# Side-chain requirements for a minibinder against a PaREP1 family protein

The binder covers a largely helical surface of a PaREP1 family protein from Thermoprotei, bordered by the target's N-terminal loop and a stretch of strand. Aromatic and aliphatic side chains lie there among charged and polar ones.

Target sequence: MQELPKPWFDIEGYKRTRIKEAEFEANIAEEFVKEGLLRNAAGKAFQAWKALLGAMLVDIRGELLKKYPGKKKLRGRKIVEFADWLIAIIPTSYMEELSLLLGKDVNLVTKLALALHEYQYNGADKDTILSPFRTDDIAKENILILIDEIRSRLKKI

The starting design is a helical minibinder of 89 residues: GISIEELIEIAENYLYGGSMTMEEVLKIIAEFLLEAIDEGEPLEIEVAFEYLYQVVQMDPELYEEAFELYKALKRKDYIKAKELIKRFL

Structure prediction before any mutation:
């Protein structure tokens, strides 16, 4: 298995890989929309945004080192900065706060991505308790909005 | 045990048409989850479960079992969660 770039040994390679993943996953998300598989589409759009978020976090690594100090021991491997581990793994529970460091626009898109992540698990919910979308049609429109936003940002790179 | 980074690569290779079977990938994720729960690694639990869910998403019976696991993990009922995880072994 070829070792993929990680922030602790090839941060620029990691950034490039995440950009490619974002484009690939956004294309898959659109294909799922065309097939009517909207929960799968939401999941892929979320993963596409998470990949792009990872690429953006590389650019603020210095700030992340200060805000998230400490080390993470990789199983059977070396010790790395916790901030580098966060850039590599991007736990969903950290996405809201990490995106705040990247600015208001990135944070707002991240909120949409997190809402679609709930839709992936729970589907539409008329009471908007388990997900914020009353219908599949509303969710579909929001999936397409996220895909368009991701693609717009990829064009500026 | 494998690292979360290795788990992610294995799961993604499966999702994009790799040679492993769903059963082989699920066993790897399930064993990782049991170990992560025992070691008190909540972020690794969160990430690994998200990949388990993607792996089973198109299988209605396994999807339902994964949803029960999701509910147990969300309420931090790790005794119930471990019981449910073992069903994927």
């Amino acid at each position: 298995m070829q070792e993929l770039p990680k922030p602790w040994f090839d941060i620029e390679g990691y950034k490039r890989t995440r950009i490619k993943e974002a484009e690939f996953e956004a294309n898959i998300a659109e294909e799922f929309v065309k097939e009517g598989l909207l929960r799968n589409a939401a999941g892929k759009a979320f993963q596409a945004w998470k990949a792009l978020l990872g690429a953006m976090l590389v650019d603020i690594r210095g700030e992340l080192l200060k805000k998230y100090p400490g080390k993470k021991k990789l199983r059977g491997r070396k010790i790395v900065e916790f901030a580098d581990w966060l850039i590599a793994i991007i736990p969903t529970s950290y996405m809201e706060e990490l995106s705040l460091l990247l600015g208001k626009d990135v944070n707002l898109v991240t909120k949409l991505a997190l809402a679609l992540h709930e839709y992936q698990y729970n589907g539409a919910d008329k009471d908007t308790i388990l997900s914020p979308f009353r219908t599949d049609d509303i969710a579909k429109e929001n999936i397409l909005i996220l895909i368009d936003e991701i693609r717009s940002r990829l064009k500026k790179i | 045990g494998i690292s979360i980074e290795e788990l992610i690569e294995i799961a993604e290779n499966y999702l994009y048409g790799g040679s492993m079977t769903m059963e082989e990938v699920l066993k790897i994720i399930a064993e990782f989850l049991l170990e992560a729960i025992d070691e008190g690694e909540p972020l690794e639990i969160e990430v690994a479960f998200e990949y388990l869910y993607q792996v089973v998403q198109m299988d209605p019976e396994l999807y339902e079992e994964a949803f029960e696991l999701y509910k147990a993990l969300k309420r931090k009922d790790y005794i119930k969660a471990k019981e449910l995880i073992k069903r994927f072994l």

All structures and binding effects described here are computed, and none has been measured. Each round makes one swap in the binder and compares it with the reference, the best design up to that point.

## 1. Glutamate 9 to aspartate

Glu9, on the binder's first helix, rests against target Leu4 and forms a salt bridge with target Lys6. Shortening it to aspartate greatly increases predicted affinity, and this variant becomes the reference. Asp9 keeps both interactions, so the contacts do not explain the gain, although a shorter side chain may cost less freedom to hold in place.

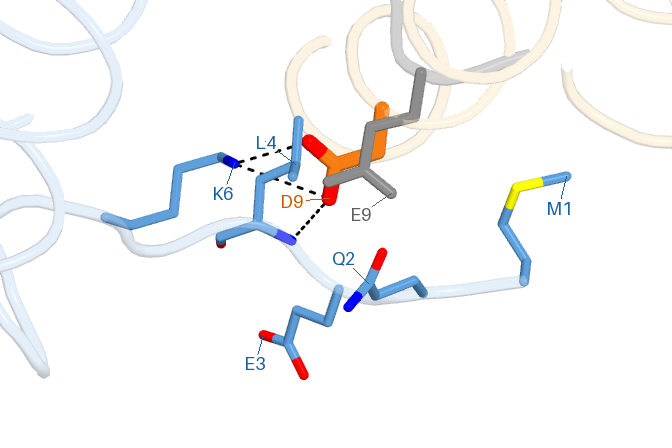
Glutamate 9 to aspartate near target Leu4 and Lys6, with the old side chain gray, the new one orange and target residues blue. In every panel, a dashed line is a polar contact in that particular model; some don't hold up in repeat predictions, and the text doesn't count them.

## 2. Phenylalanine 67 to glutamate

In the binder's fourth helix, Phe67 only grazes target Tyr121 and Asn122. Predicted affinity increases with glutamate, and the swap is carried forward. Glu67 forms a salt bridge with target Arg39, which loses its contact with binder Tyr63. A charge pair probably contributes more here than an underused ring.

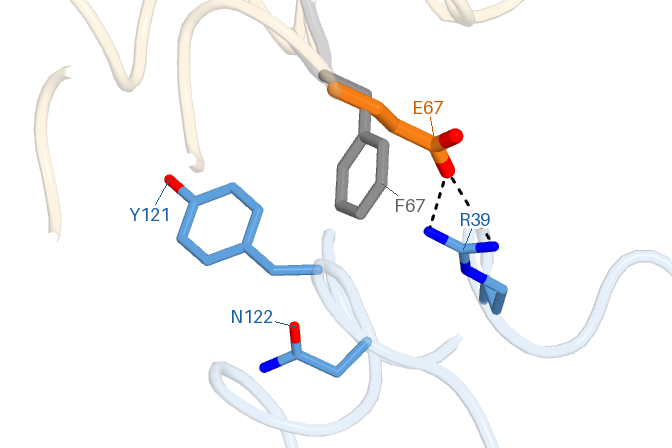
Phenylalanine 67 to glutamate, with target Arg39, Tyr121 and Asn122.

## 3. Tyrosine 53 to arginine

Tyr53, on the binder's third helix, hydrogen-bonds to target Arg39 and lies against target Gln120 and Tyr121. With arginine, predicted affinity decreases sharply, so the reference stands. Arg53 retains only the Tyr121 contact, and binder Gln54 loses its hydrogen bond to target Lys44. A likely difficulty is the positive charge introduced near Arg39.

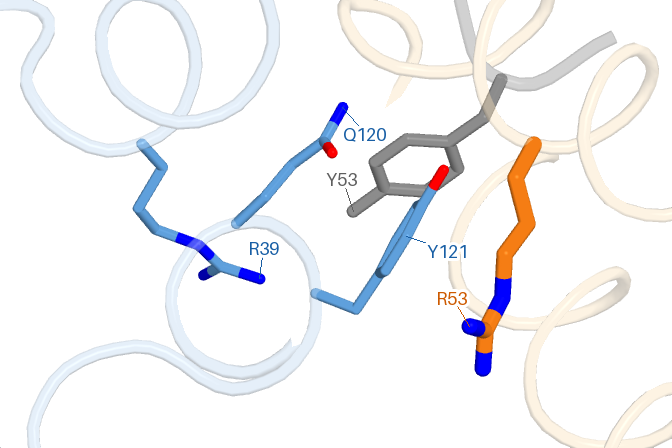
Tyrosine 53 to arginine, with target Arg39, Gln120 and Tyr121.

## 4. Glutamate 50 to isoleucine

From the same helix, binder Glu50 makes a salt bridge with the target's Lys50, hydrogen-bonds to its Thr92 and touches its His117. The swap brings a large decrease in predicted affinity and is dropped. Ile50 still meets His117 but can make neither polar interaction, presumably leaving those target groups poorly satisfied. New contacts elsewhere, with target Lys72 and Arg75, do not compensate.

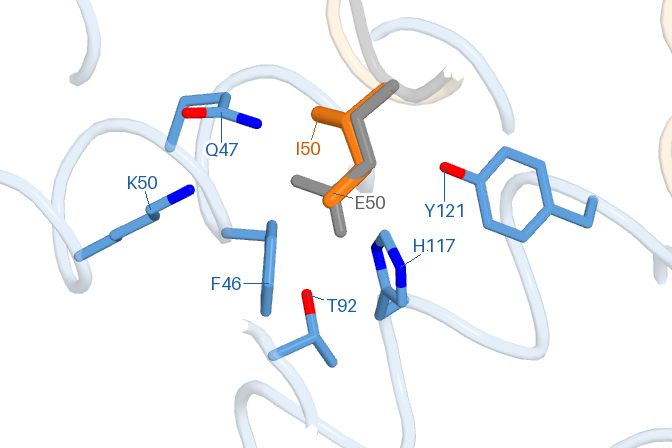
Glutamate 50 to isoleucine, with target Lys50, Thr92 and His117.

## 5. Glutamate 12 to lysine

Glu12 of the binder's first helix sits close to another negative charge, target Glu21. On changing it to lysine, predicted affinity increases substantially, giving a new reference.

Lys12 lies along Glu21 and forms a salt bridge with it. Turning repulsion into attraction seems to outweigh the nearness of target Arg18. Elsewhere, binder Ser3 gains a hydrogen bond to the backbone of target Arg75, binder Glu44 pairs with target Lys72, and binder Glu50 hydrogen-bonds to target Gln47.

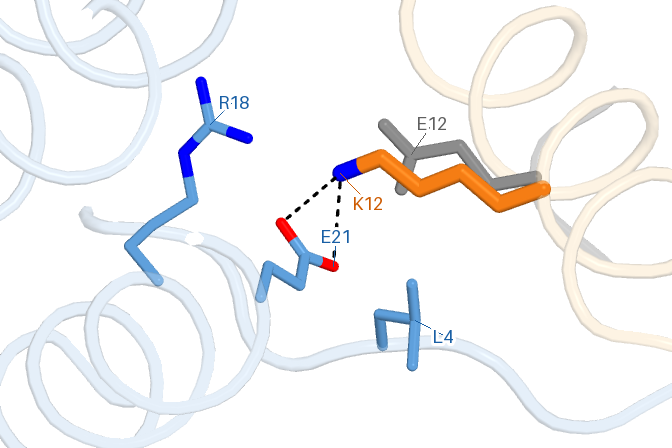
Glutamate 12 to lysine, with target Leu4, Arg18 and Glu21.

## 6. Tyrosine 70 to lysine

Binder Tyr70, in the fourth helix, leans on target Tyr121 and hydrogen-bonds to target Asn122. Predicted affinity decreases in this round, and tyrosine stays. Lys70 still contacts Tyr121 and bonds to its backbone, but it also approaches target Arg39. Repulsion between the two positive charges is the probable cost.

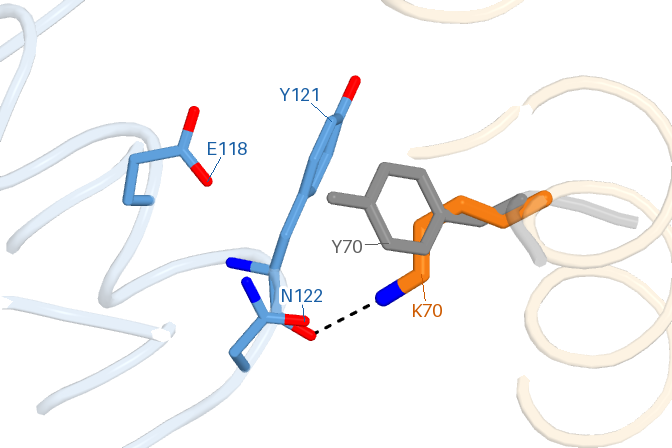
Tyrosine 70 to lysine, with target Glu118, Tyr121 and Asn122.

## 7. Glutamate 6 to tryptophan

On the binder's first helix, Glu6 scarcely reaches target Met1. Tryptophan leaves predicted affinity about the same and is not adopted. Its ring meets target Met1, Glu3 and Arg75, but contact with a chain end and long, mobile side chains may be worth little.

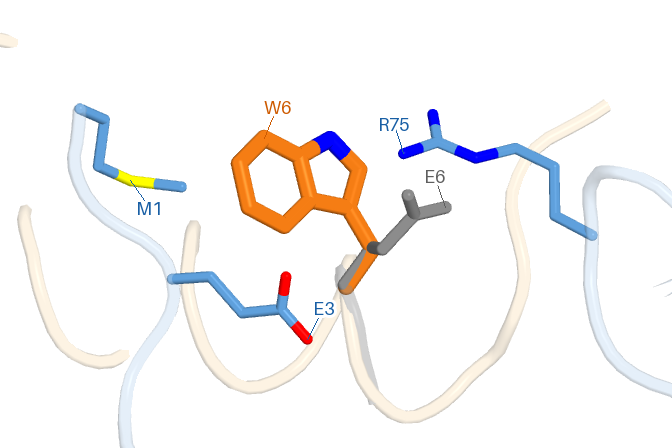
Glutamate 6 to tryptophan, with target Met1, Glu3 and Arg75.

## 8. Glutamate 5 to arginine

The neighboring binder residue, Glu5, nestles among target Lys6, Trp8 and Leu74. Predicted affinity decreases steeply when it becomes arginine, and the reference is kept. Arg5 touches target Lys6 and Ile89 and hydrogen-bonds to the backbone of target Ala88, while binder Asp9 loses its salt bridge to Lys6. A positive charge beside that lysine plausibly unsettles the local arrangement.

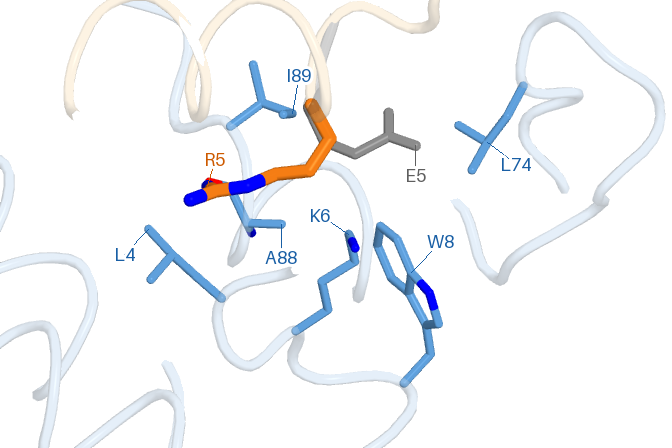
Glutamate 5 to arginine, with target Lys6, Trp8, Leu74, Ala88 and Ile89.

## 9. Isoleucine 4 to arginine

Ile4, early in the binder's first helix, fits against the hydrophobic target residues Trp85 and Ile89. Arginine strongly decreases predicted affinity and is set aside. It keeps the Trp85 contact, loses Ile89 and comes near target Lys72, whose salt bridge with binder Glu44 disappears. Poorer hydrophobic packing and charge repulsion probably both contribute.

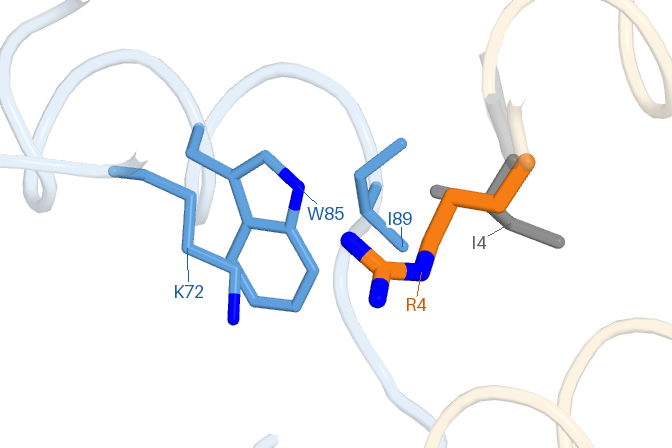
Isoleucine 4 to arginine, with target Lys72, Trp85 and Ile89.

## 10. Glutamate 5 to lysine

This round returns to binder Glu5 and its contacts with target Lys6, Trp8 and Leu74. The result is a large decrease in predicted affinity, so glutamate remains. The binder shifts on the target, Lys5 finds no lasting partner, and interactions with target Lys72 and Arg75 are lost. Together, the two swaps suggest that positive charge is unwelcome here, though neither tests a neutral residue.

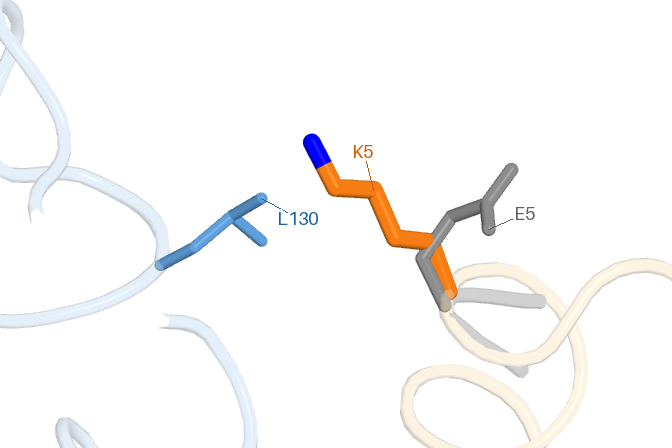
Glutamate 5 to lysine, with the old binder superimposed on the new pose and target Leu130 drawn.

## 11. Tyrosine 53 to valine

A small, branched side chain now replaces binder Tyr53, which contacts target Arg39, Gln120 and Tyr121. Predicted affinity is essentially unchanged, and the reference keeps its tyrosine. Val53 touches only Tyr121, while binder Tyr63 gains a hydrogen bond to the Gln120 backbone. The ring and its bond to Arg39 thus appear dispensable, which supports charge as the problem in round 3.

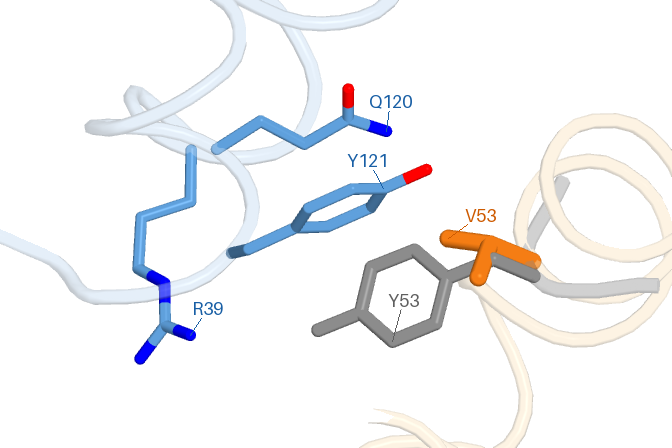
Tyrosine 53 to valine, with target Arg39, Gln120 and Tyr121.

## 12. Tyrosine 53 to glutamine

The same binder tyrosine, bonded to target Arg39 and resting on target Gln120 and Tyr121, next becomes glutamine. Predicted affinity holds roughly level, and the swap is not retained. Gln53 hydrogen-bonds to Gln120 and stays against Tyr121. The position seems to accept quite different neutral side chains.

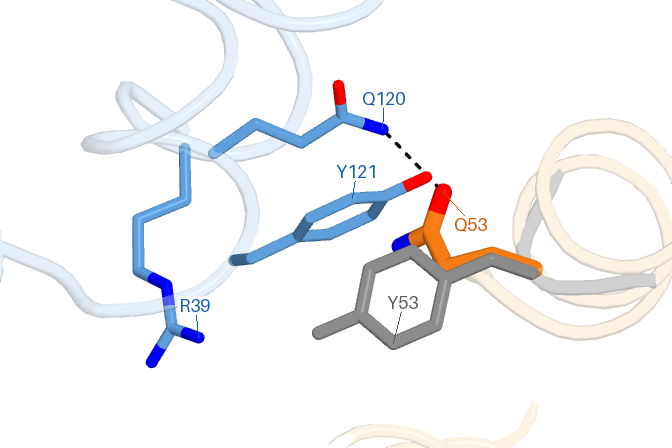
Tyrosine 53 to glutamine, with target Arg39, Gln120 and Tyr121.

## 13. Glutamate 50 to asparagine

In the current reference, binder Glu50 pairs with the target's Lys50, hydrogen-bonds to its Gln47 and Thr92, and touches its His117. Asparagine decreases predicted affinity and is discarded. It hydrogen-bonds to target Gln47 and Tyr121 but gives up the other partners. Both replacements tried here remove the salt bridge, suggesting that polarity alone cannot stand in for glutamate's charge and reach.

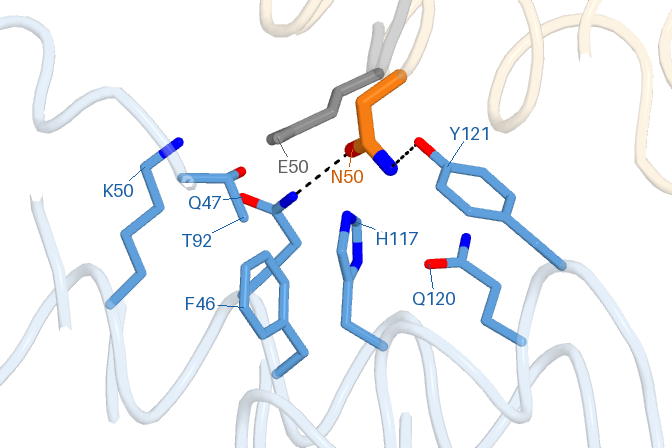
Glutamate 50 to asparagine, with target Gln47, Lys50, Thr92, His117 and Tyr121.

## 14. Isoleucine 8 to valine

Ile8, on the binder's first helix, just brushes target Ile89. No appreciable change in predicted affinity follows the swap, so isoleucine is kept. The shorter Val8 has no persistent contact with the target, and the marginal one it gives up probably contributes little.

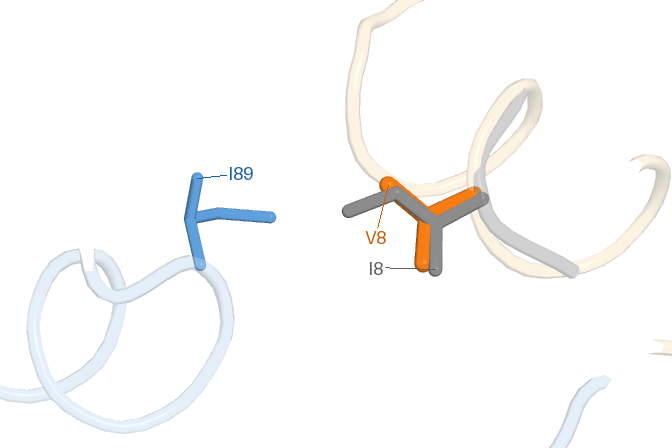
Isoleucine 8 to valine, with target Ile89.

## 15. Leucine 15 to arginine

Further along that helix, binder Leu15 makes only glancing contact with target Lys44. Predicted affinity decreases with arginine, leaving the reference in place. Arg15 brings a like charge close to Lys44, and adjacent binder Tyr16 loses its hydrogen bond and packing with target Glu25. Even a lightly engaged position can apparently disturb its neighbors when its charge is mismatched.

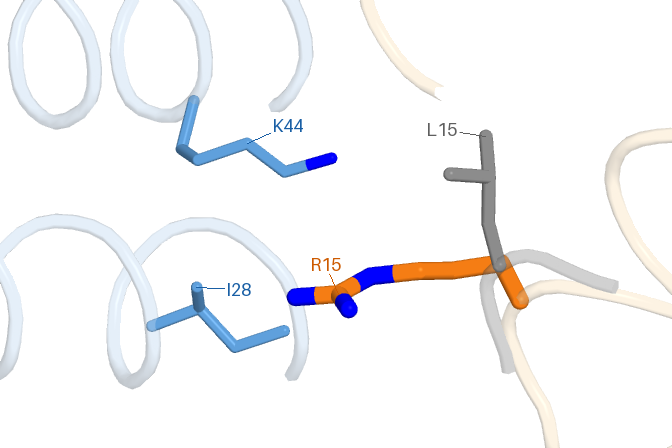
Leucine 15 to arginine, with target Ile28 and Lys44.

## 16. Tyrosine 70 to glutamate

Binder Tyr70, which lies on target Tyr121 and hydrogen-bonds to target Asn122, is exchanged for an acidic residue. Predicted affinity stays about where it is, and the swap is not carried forward. Glu70 preserves the Tyr121 contact without the Asn122 bond. That bond therefore seems unnecessary, and the decrease with lysine more likely reflects positive charge near target Arg39.

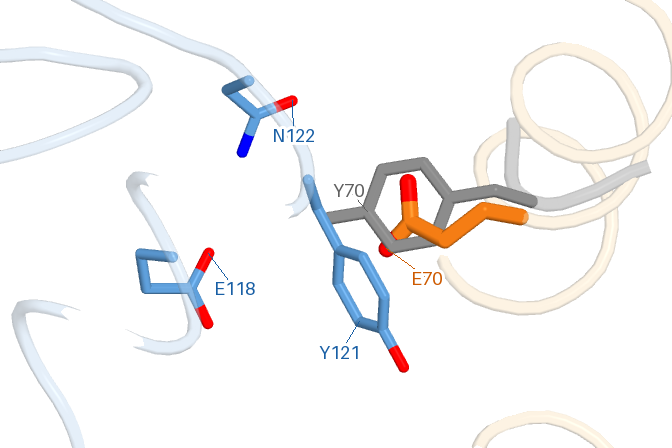
Tyrosine 70 to glutamate, with target Glu118, Tyr121 and Asn122.

## The final design and the target's preferences

The best design is the reference established in round 5. It combines glutamate 9 to aspartate, phenylalanine 67 to glutamate and glutamate 12 to lysine. Its predicted affinity is far above that of the starting design, and its interface is modelled with confidence.

Final sequence: GISIEELIDIAKNYLYGGSMTMEEVLKIIAEFLLEAIDEGEPLEIEVAFEYLYQVVQMDPELYEEAEELYKALKRKDYIKAKELIKRFL

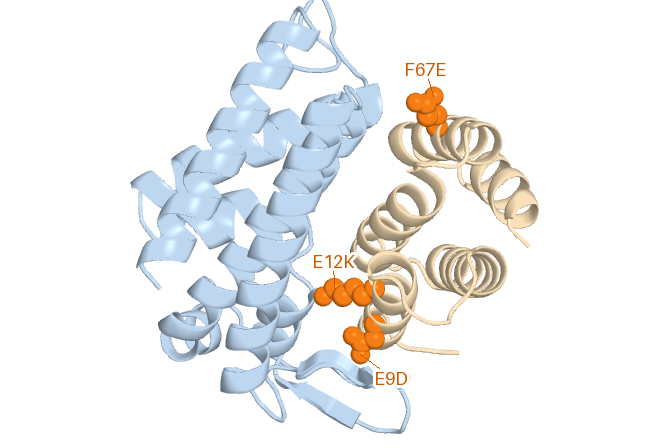
The final complex, with the target pale blue, the binder pale orange and side chains that differ from the start shown as orange spheres.

On the binder's first helix, the predictions favor a hydrophobic residue at position 4 against target Trp85 and Ile89, glutamate over a basic residue at 5, aspartate at 9 beside target Lys6, and lysine at 12 opposite target Glu21. On the third and fourth helices, they favor glutamate at 50, facing target Lys50 and Thr92, and at 67, facing target Arg39. Binder Tyr16, Leu43, Glu46, Val47 and Phe49 also support the modelled interface, although no swap tests them.

Other binder positions allow more latitude. Position 53 accepts tyrosine, valine or glutamine, and 70 accepts tyrosine or glutamate, all in contact with target Tyr121. More bulk at 6 or a little less at 8 makes no clear difference.

The predictions weigh against removing the carboxylate at binder position 50 and against placing positive charge at 4, 5, 15, 53 or 70, each of which lies near a target lysine or arginine. Among the positions tried, a basic side chain raises predicted affinity only where the target offers it an acidic partner.